# Side-chain recognition in a minibinder against an ABC transporter

The target is a bacterial ABC-type quaternary amine transporter.

Target sequence: MELLVKNLSKQFGDKTVLEDINFSMQSGEFVTFVGSSGCGKSTLLRLIAGLDHPSSGSIHVDGSTVQGPGPDRGMVFQKYSLYPWLNAADNVSFGMRLQGMTSNDVRDRTAYFLEVVGLQDAATKLPRELSGGMQQRVAIARALATNPSVLLLDEPFGALDLQIRETMQDFLLNLWQRTGLTVLLITHDVEEALVLAQRVHVLAPNPGRIIRSLDVILDKSDLDQLRLSSDFLQLRRSLATSLRQLEPTIG

Starting binder: MLEEYEKLIMKIEEHTDEELERIIQRIRRDIKEVAEAGEEDPELWVGLGLYWHDLFVRQERRRREKNQ

Predicted starting complex, target first:
């Protein structure tokens, strides 16, 4: 069990944000949470990352209770949280250096992860010299470089235009297929959730709770054809209806 | 707040064990205060989360080296 979340609740003052969240992930699973803005998705991810603590319940990664941040959880945020004074290679290697790896190991692993994300020729560029998609690829490489047990992605493609977002989704799915990573991704985008995940959880707001879980059994060998297929469109419509019923009506 | 932590991270290898502990206590307090206030500023959370993680990783390395 790579990730186990048991009876997890979170309150801020008298407000319950998450109520009795239960789920697990096996090694190598790609799981998404989909829900509207304000449903507690980011709070859930922060708790798993160890950036905040639960009010009750527990979180376990690779059998160990989460009590704070750690390298066993790699984080990728919606904004490209790269250190702006470091080039791409130095951003990727930063965590490895903090862990105390030798200079030779750091160099070799940095080169490897830049190649994995297709940026071997951009190693010396600063974040301001990179496109938004390239910055997210660097952020993913950085998160992978410390060899995490689980990769946590918080709306990682939400700031990208549609064409680039689809390219990044294709990239992330291929990366997952080649590496066998355990991936947890939160999004408000139903199509993204279905394209990427083996399993989708729907998170309802006020309080945040899992109201639906489904296994995504779709042929993902050709994503352009998948997005047009009848099965995909039916699932997309079903999940979109679930989310629309959870949002306030715009008058 | 984030500019202050940015400067501290730029010099992360130069901090003594005592300085690192004080910085970690400060960012832990700031994260708690932001969470208790119900802040929904994504930039603030991203910055605090990144700095907190890297400071924690640095401190854990020093603890391991000290215990060898």
């Amino acid at each position: 069990m790579e990730l186990l979340v048991k009876n997890l609740s979170k309150q801020f003052g008298d407000k319950t944000v998450l109520e009795d969240i239960n789920f697990s992930m096996q090694s190598g699973e790609f799981v998404t949470f989909v829900g509207s803005s304000g449903c507690g998705k980011s709070t859930l991810l922060r708790l798993i990352a160890g950036l905040d603590h639960p009010s009750s319940g527990s979180i376990h990664v690779d059998g160990s209770t989460v009590q704070g941040p750690g390298p066993d959880r790699g984080m990728v945020f919606q904004k490209y949280s790269l250190y702006p004074w470091l080039n791409a290679a130095d951003n990727v290697s930063f965590g490895m250096r903090l862990q105390g790896m030798t200079s030779n190991d750091v160099r070799d692993r940095t080169a490897y992860f830049l190649e994995v994300v297709g940026l071997q020729d951009a190693a010396t560029k600063l974040p301001r010299e990179l496109s938004g998609g390239m910055q997210q690829r660097v952020a993913i490489a950085r998160a992978l470089a410390t060899n995490p047990s689980v990769l946590l992605l918080d709306e990682p493609f939400g700031a990208l235009d549609l064409q680039i977002r689809e390219t990044m989704q294709d990239f992330l799915l291929n990366l997952w297929q080649r590496t066998g990573l355990t991936v947890l991704l939160i999004t408000h985008d139903v199509e993204e959730a279905l394209v990427l995940a083996q399993r989708v959880h729907v998170l309802a707001p006020n309080p945040g709770r899992i109201i639906r879980s489904l296994d995504v059994i779709l042929d993902k060998s050709d994503l352009d054809q998948l997005r047009l297929s009848s099965d995909f469109l039916q699932l997309r419509r079903s999940l979109a209806t679930s989310l629309r019923q959870l949002e306030p009506t715009i008058g | 707040m984030l500019e202050e932590y940015e400067k501290l991270i730029m010099k992360i290898e130069e901090h003594t064990d005592e300085e690192l502990e004080r910085i970690i206590q400060r960012i832990r307090r700031d994260i708690k205060e932001v969470a208790e206030a119900g802040e929904e500023d994504p930039e603030l959370w991203v910055g605090l989360g990144l700095y907190w993680h890297d400071l924690f990783v640095r401190q854990e390395r020093r603890r391991r080296e000290k215990n060898q």

All structures and binding effects described here come from computed models of the complex, not from measurement.

## The rim and the aromatic patch

I27L+R64Q is predicted to bind far worse than the starting design, which remains the template, the best design so far. Binder Ile27, on helix 2, has no steady target contact, and Arg64 only grazes target Gln99. The mutant cannot be placed reliably on the target, a result these sparse contacts do not explain.

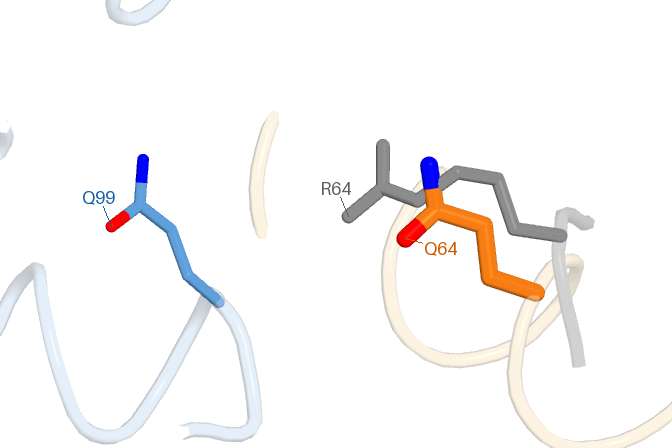
R64Q laid onto the template's pose near target Gln99, with the old side chain gray, the new one orange and the target blue. Throughout, dashed lines are the polar contacts of just the one model drawn; a bond that most other predictions lack is treated as absent in the text.

With I9V+D54E, predicted binding is greatly reduced. In the template, binder Ile9 rests against target Tyr83, Trp85 and Phe94, while binder Asp54 hydrogen-bonds to the same tyrosine. Shortening one side chain and lengthening the other could each disturb this fit, but the mutant's pose is too uncertain to tell.

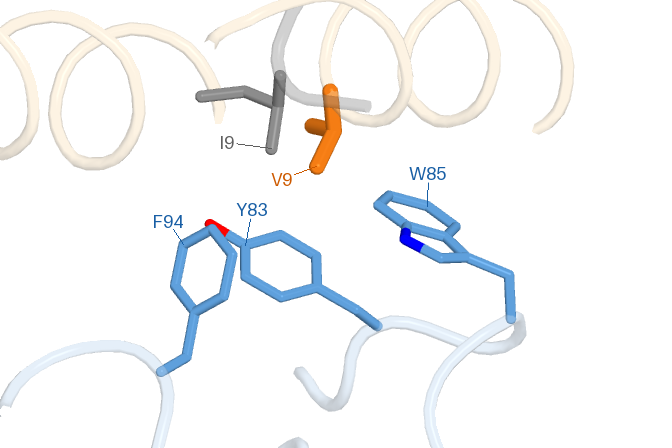
I9V superimposed on the template's pose, with target Tyr83, Trp85 and Phe94.

## The start of helix 3

V46G improves the modelled interface greatly and becomes the template. Binder Val46 lies against target Phe77 and Ser81, whereas glycine only brushes Phe77, Lys79 and Tyr80. Binder Leu50 gains contact with target Leu82, although binder Glu43 loses its salt bridge to target Lys79. Removing the side chain probably lets helix 3 settle more closely against this target loop.

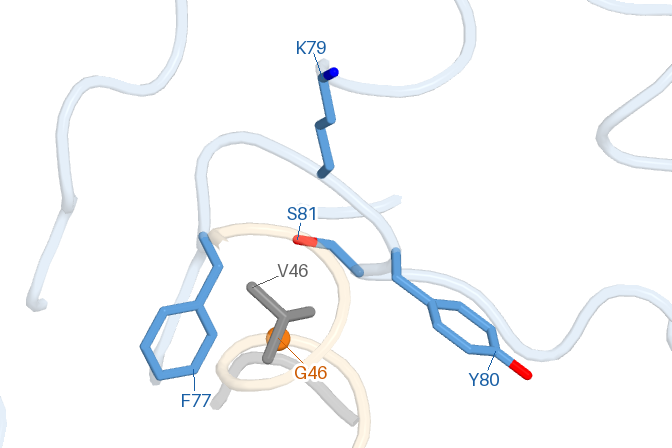
V46G with target Phe77, Lys79, Tyr80 and Ser81.

The predicted effect of W45Y is negative. Like the binder's tryptophan, tyrosine lies against target Arg46, and it also reaches target Leu51, while binder His53 gains a hydrogen bond to the backbone of target Arg73. These additions do not account for the decline; perhaps the broader indole ring is a better partner for arginine's flat, charged group.

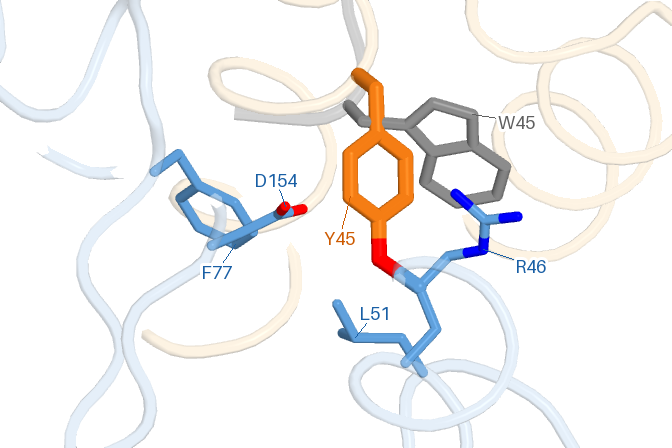
W45Y with target Arg46, Leu51, Phe77 and Asp154.

## Around target Tyr83 and Leu98

M10K+D54S is predicted to bind much more weakly and has no dependable pose. Binder Met10 normally touches target Trp85. In the current template, binder Asp54 bonds to target Tyr83, contacts Phe94 and Leu98, and forms a salt bridge with target Arg142. Serine lacks aspartate's charge and reach, a plausible cause, though the lysine may contribute.

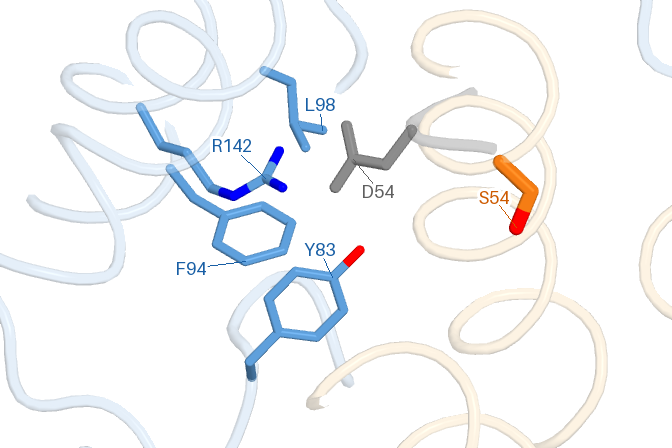
D54S laid onto the template's pose, with target Tyr83, Phe94, Leu98 and Arg142.

In the I12V+W45N mutant, the modelled interface deteriorates. Binder residue 12 keeps its contact with target Leu98, but Asn45 only skims target Arg46 and Phe77. Binder Tyr51 picks up target Trp85, and binder Phe56 leaves target Gly70. The result fits a preference for a broad ring at 45, without isolating it.

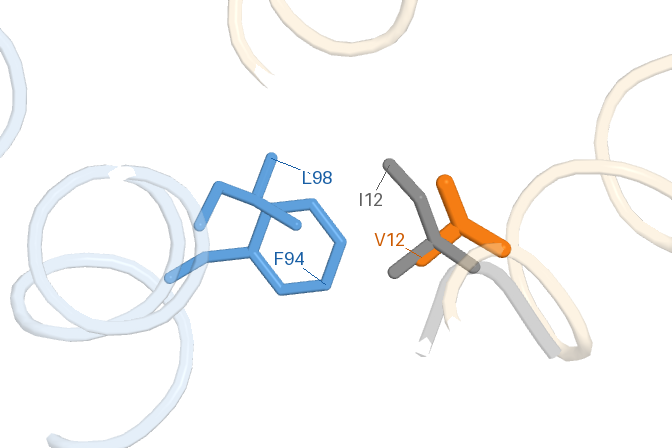
I12V with target Phe94 and Leu98.

E36I+V57Y reduces predicted binding. Binder Ile36 sits against target Phe12, which glutamate hardly reached. Binder Val57 touches target Leu98, and tyrosine adds the target's Pro71, Gly95, Gln99 and Thr146. The wider contacts leave the loss unexplained: touching more surface need not mean fitting better.

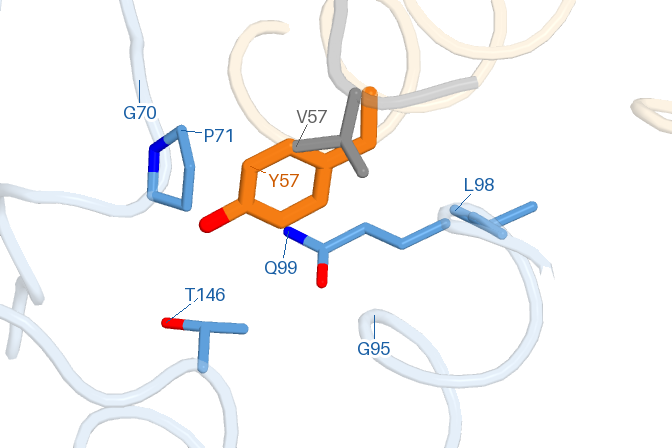
V57Y with target Pro71, Gly95, Leu98, Gln99 and Thr146.

Y51I is predicted to bind more tightly and joins V46G in the template. Binder residue 51 gives up a hydrogen bond to target Tyr80 but stays against target Tyr83. Binder Glu6 and Leu50 now meet Tyr80, and binder Arg64 bonds to the backbone of target Gln99. The smaller hydrophobic side chain may give its neighbours room to close around Tyr80.

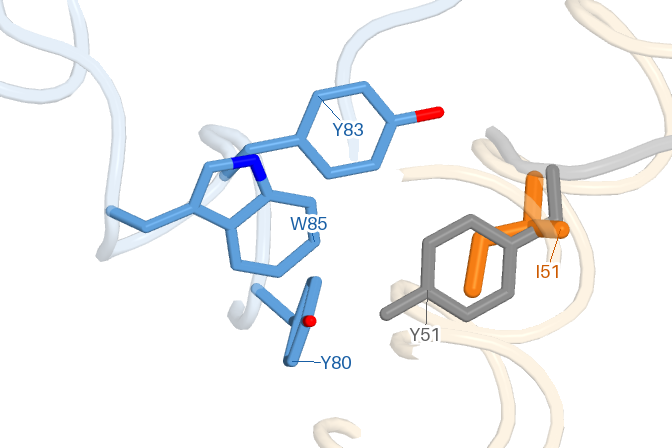
Y51I with target Tyr80, Tyr83 and Trp85.

For I31K+D54E, the predicted effect is strongly negative, and no trustworthy pose emerges. Binder Ile31 scarcely reaches target Leu51, so lysine might instead disturb the binder's own fold. Glutamate at 54 keeps the charge but may overshoot target Tyr83 and Arg142. Both mutants containing D54E fare badly, which casts suspicion on it, although each carries a second mutation.

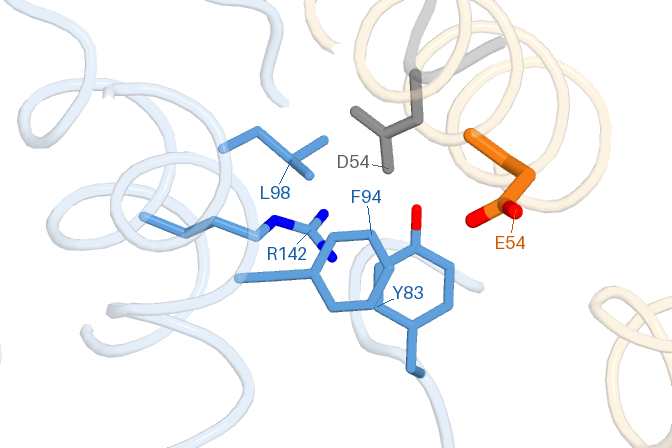
D54E with target Tyr83, Phe94, Leu98 and Arg142.

## The target's Pro69 loop and Trp85

H53Q leaves predicted binding essentially unchanged, and the template keeps histidine. Both binder side chains hydrogen-bond to the backbone of target Gly70 and Arg73 and touch Pro69 and Met75; only the packing against Gly70 goes. The glutamine amide appears to stand in for the ring nitrogens.

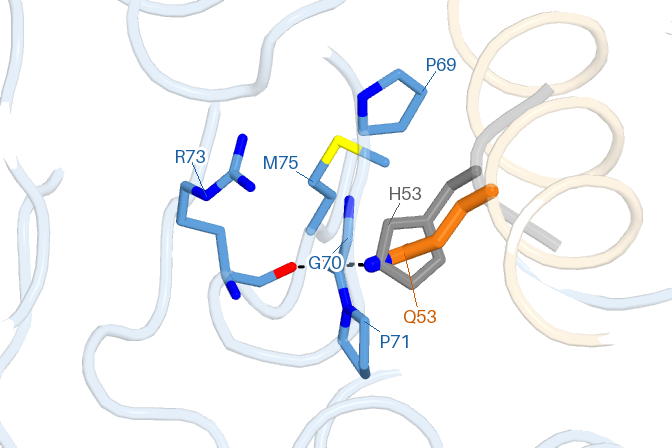
H53Q with target Pro69, Gly70, Pro71, Arg73 and Met75.

M10E has little predicted effect and is not adopted. Glutamate leans on target Trp85 as the binder's methionine does, presumably through its methylene groups, with the charge left in solvent.

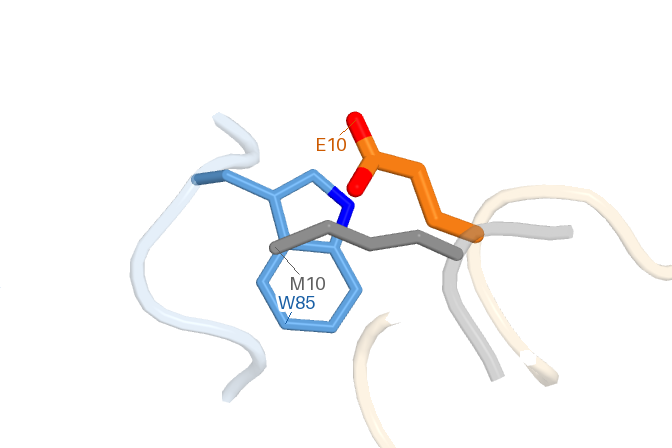
M10E with target Trp85.

H53Y is predicted to bind about as well as the template, which stands. The binder's tyrosine loses both backbone hydrogen bonds and the contact with target Met75, lying instead along target Pro69, Gly70 and Pro71. Ring packing on this proline-rich loop may compensate for the lost bonds.

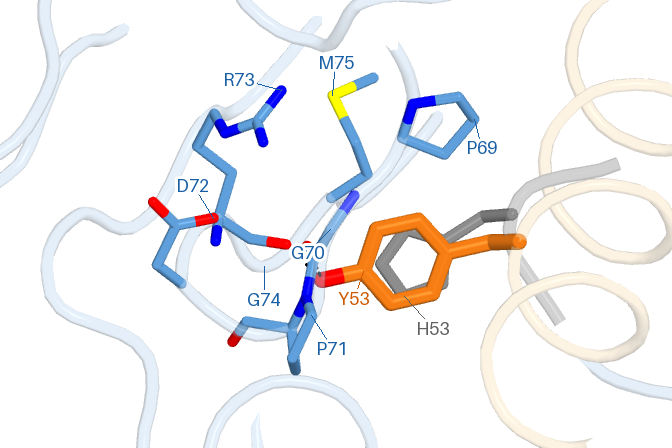
H53Y with the target segment from Pro69 to Met75.

With I9R, the modelled interface deteriorates sharply, leaving the binder's placement uncertain. Binder Ile9 offers a compact, nonpolar surface to target Tyr83, Trp85 and Phe94. Arginine can pair with exposed aromatic rings, but here its length and the cost of burying its charge probably dominate.

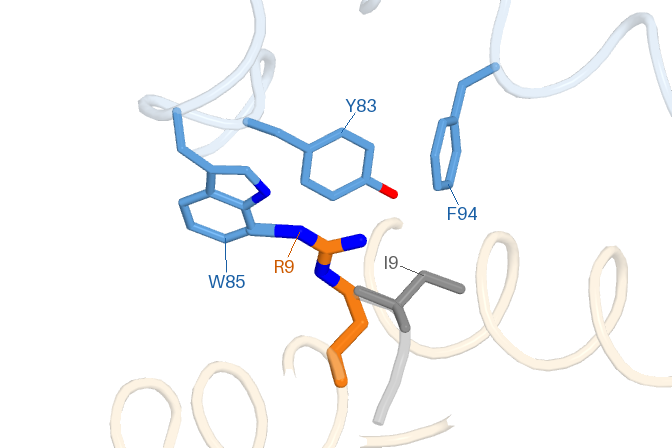
I9R superimposed on the template's pose, with target Tyr83, Trp85 and Phe94.

## Along helix 3 and its flanks

G46L greatly reduces predicted binding, and the model finds no convincing pose. Binder Gly46 lies just within reach of target Phe77, Lys79 and Tyr80. Since glycine far outperforms both valine and leucine, this loop seems to leave little room for a side chain.

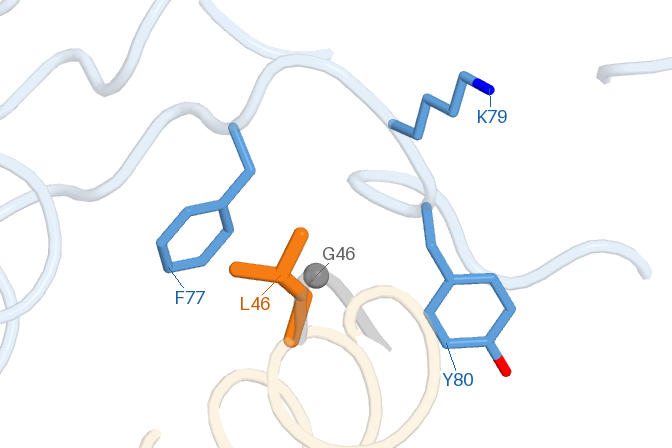
G46L laid onto the template's pose, with target Phe77, Lys79 and Tyr80.

The predicted effect of W52K+H53Q is roughly neutral, so neither mutation is kept. Binder Lys52 preserves tryptophan's contacts with target Leu51 and Pro69 and adds a hydrogen bond to the Leu51 backbone. Binder Gln53 retains the bonds to target Gly70 and Arg73, with less packing than histidine. A large ring at 52 thus appears dispensable, at least in this pairing.

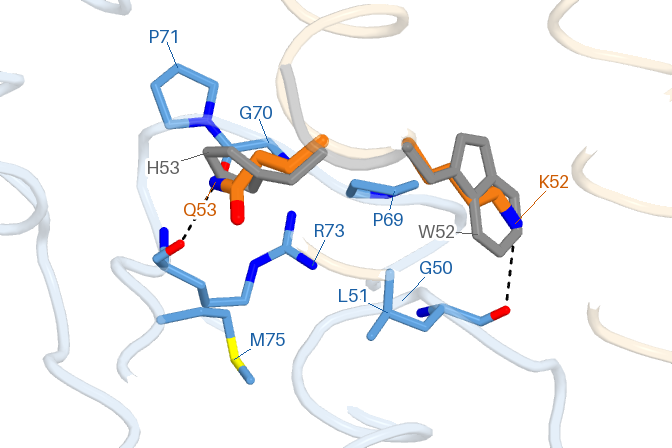
W52K+H53Q with target Leu51, Pro69, Gly70, Arg73 and Met75.

E13F+W52Y improves predicted binding, and both mutations are retained. Where binder Glu13 only grazes target Leu98, phenylalanine packs against both Arg97 and Leu98 on that target helix. Binder Tyr52 keeps tryptophan's contacts with target Leu51 and Pro69. Elsewhere, binder Ile12 gains target Phe94, and binder Val57 shifts from target Leu98 to Gly70. Binder Arg61 leaves target Gly100 and replaces Arg64 in bonding to the backbone of target Gln99. The added nonpolar surface at 13 is a plausible source of the gain, but neither mutation is tested alone.

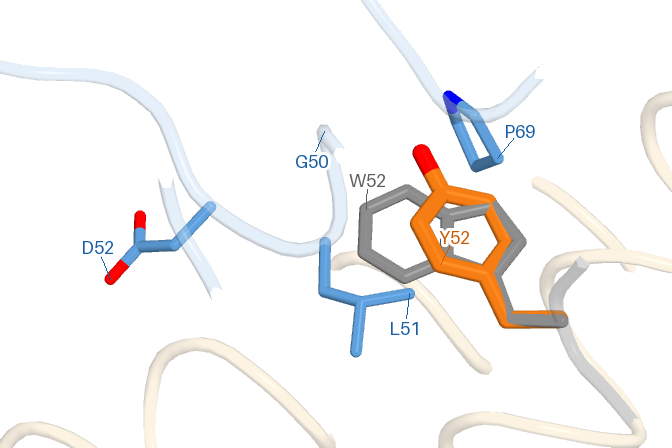
W52Y with target Gly50, Leu51, Asp52 and Pro69.

## What the target asks of a binder

The best design carries E13F+V46G+Y51I+W52Y and is predicted to bind far better than the start, with a confidently modelled interface.

Final binder: MLEEYEKLIMKIFEHTDEELERIIQRIRRDIKEVAEAGEEDPELWGGLGLIYHDLFVRQERRRREKNQ

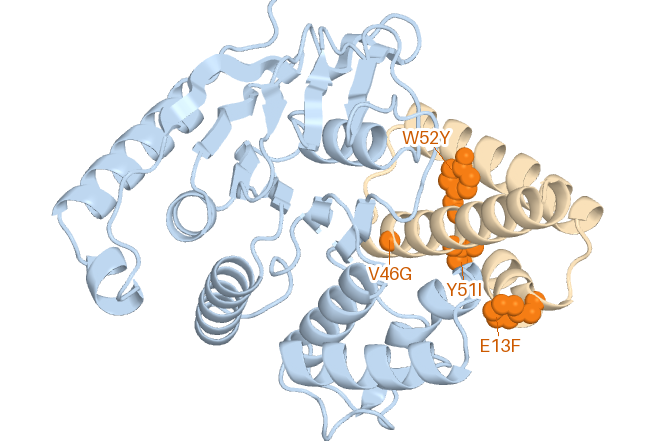
The final complex, with the target pale blue, the binder pale orange and side chains that differ from the start as orange spheres.

On binder helix 1, the predictions favor a compact hydrophobic residue, Ile9, against target Tyr83, Trp85 and Phe94. Binder Ile12 and Phe13 extend this surface to target Leu98, although the support for Phe13 is shared with Tyr52.

On helix 3, they favor tryptophan at 45 against target Arg46, glycine at 46 beside the target's Tyr80 loop, and isoleucine over tyrosine at 51, next to the extensively packed Leu50. Binder Asp54 links target Tyr83 and Arg142 and seems best preserved, though that evidence comes only from double mutants. Binder positions 10, 52 and 53 are more permissive, accepting the tested side chains that maintain packing or backbone hydrogen bonds.

The predictions argue against bulk at 46, arginine at 9 and smaller side chains at 45, and against assuming that additional contacts alone make a better interface.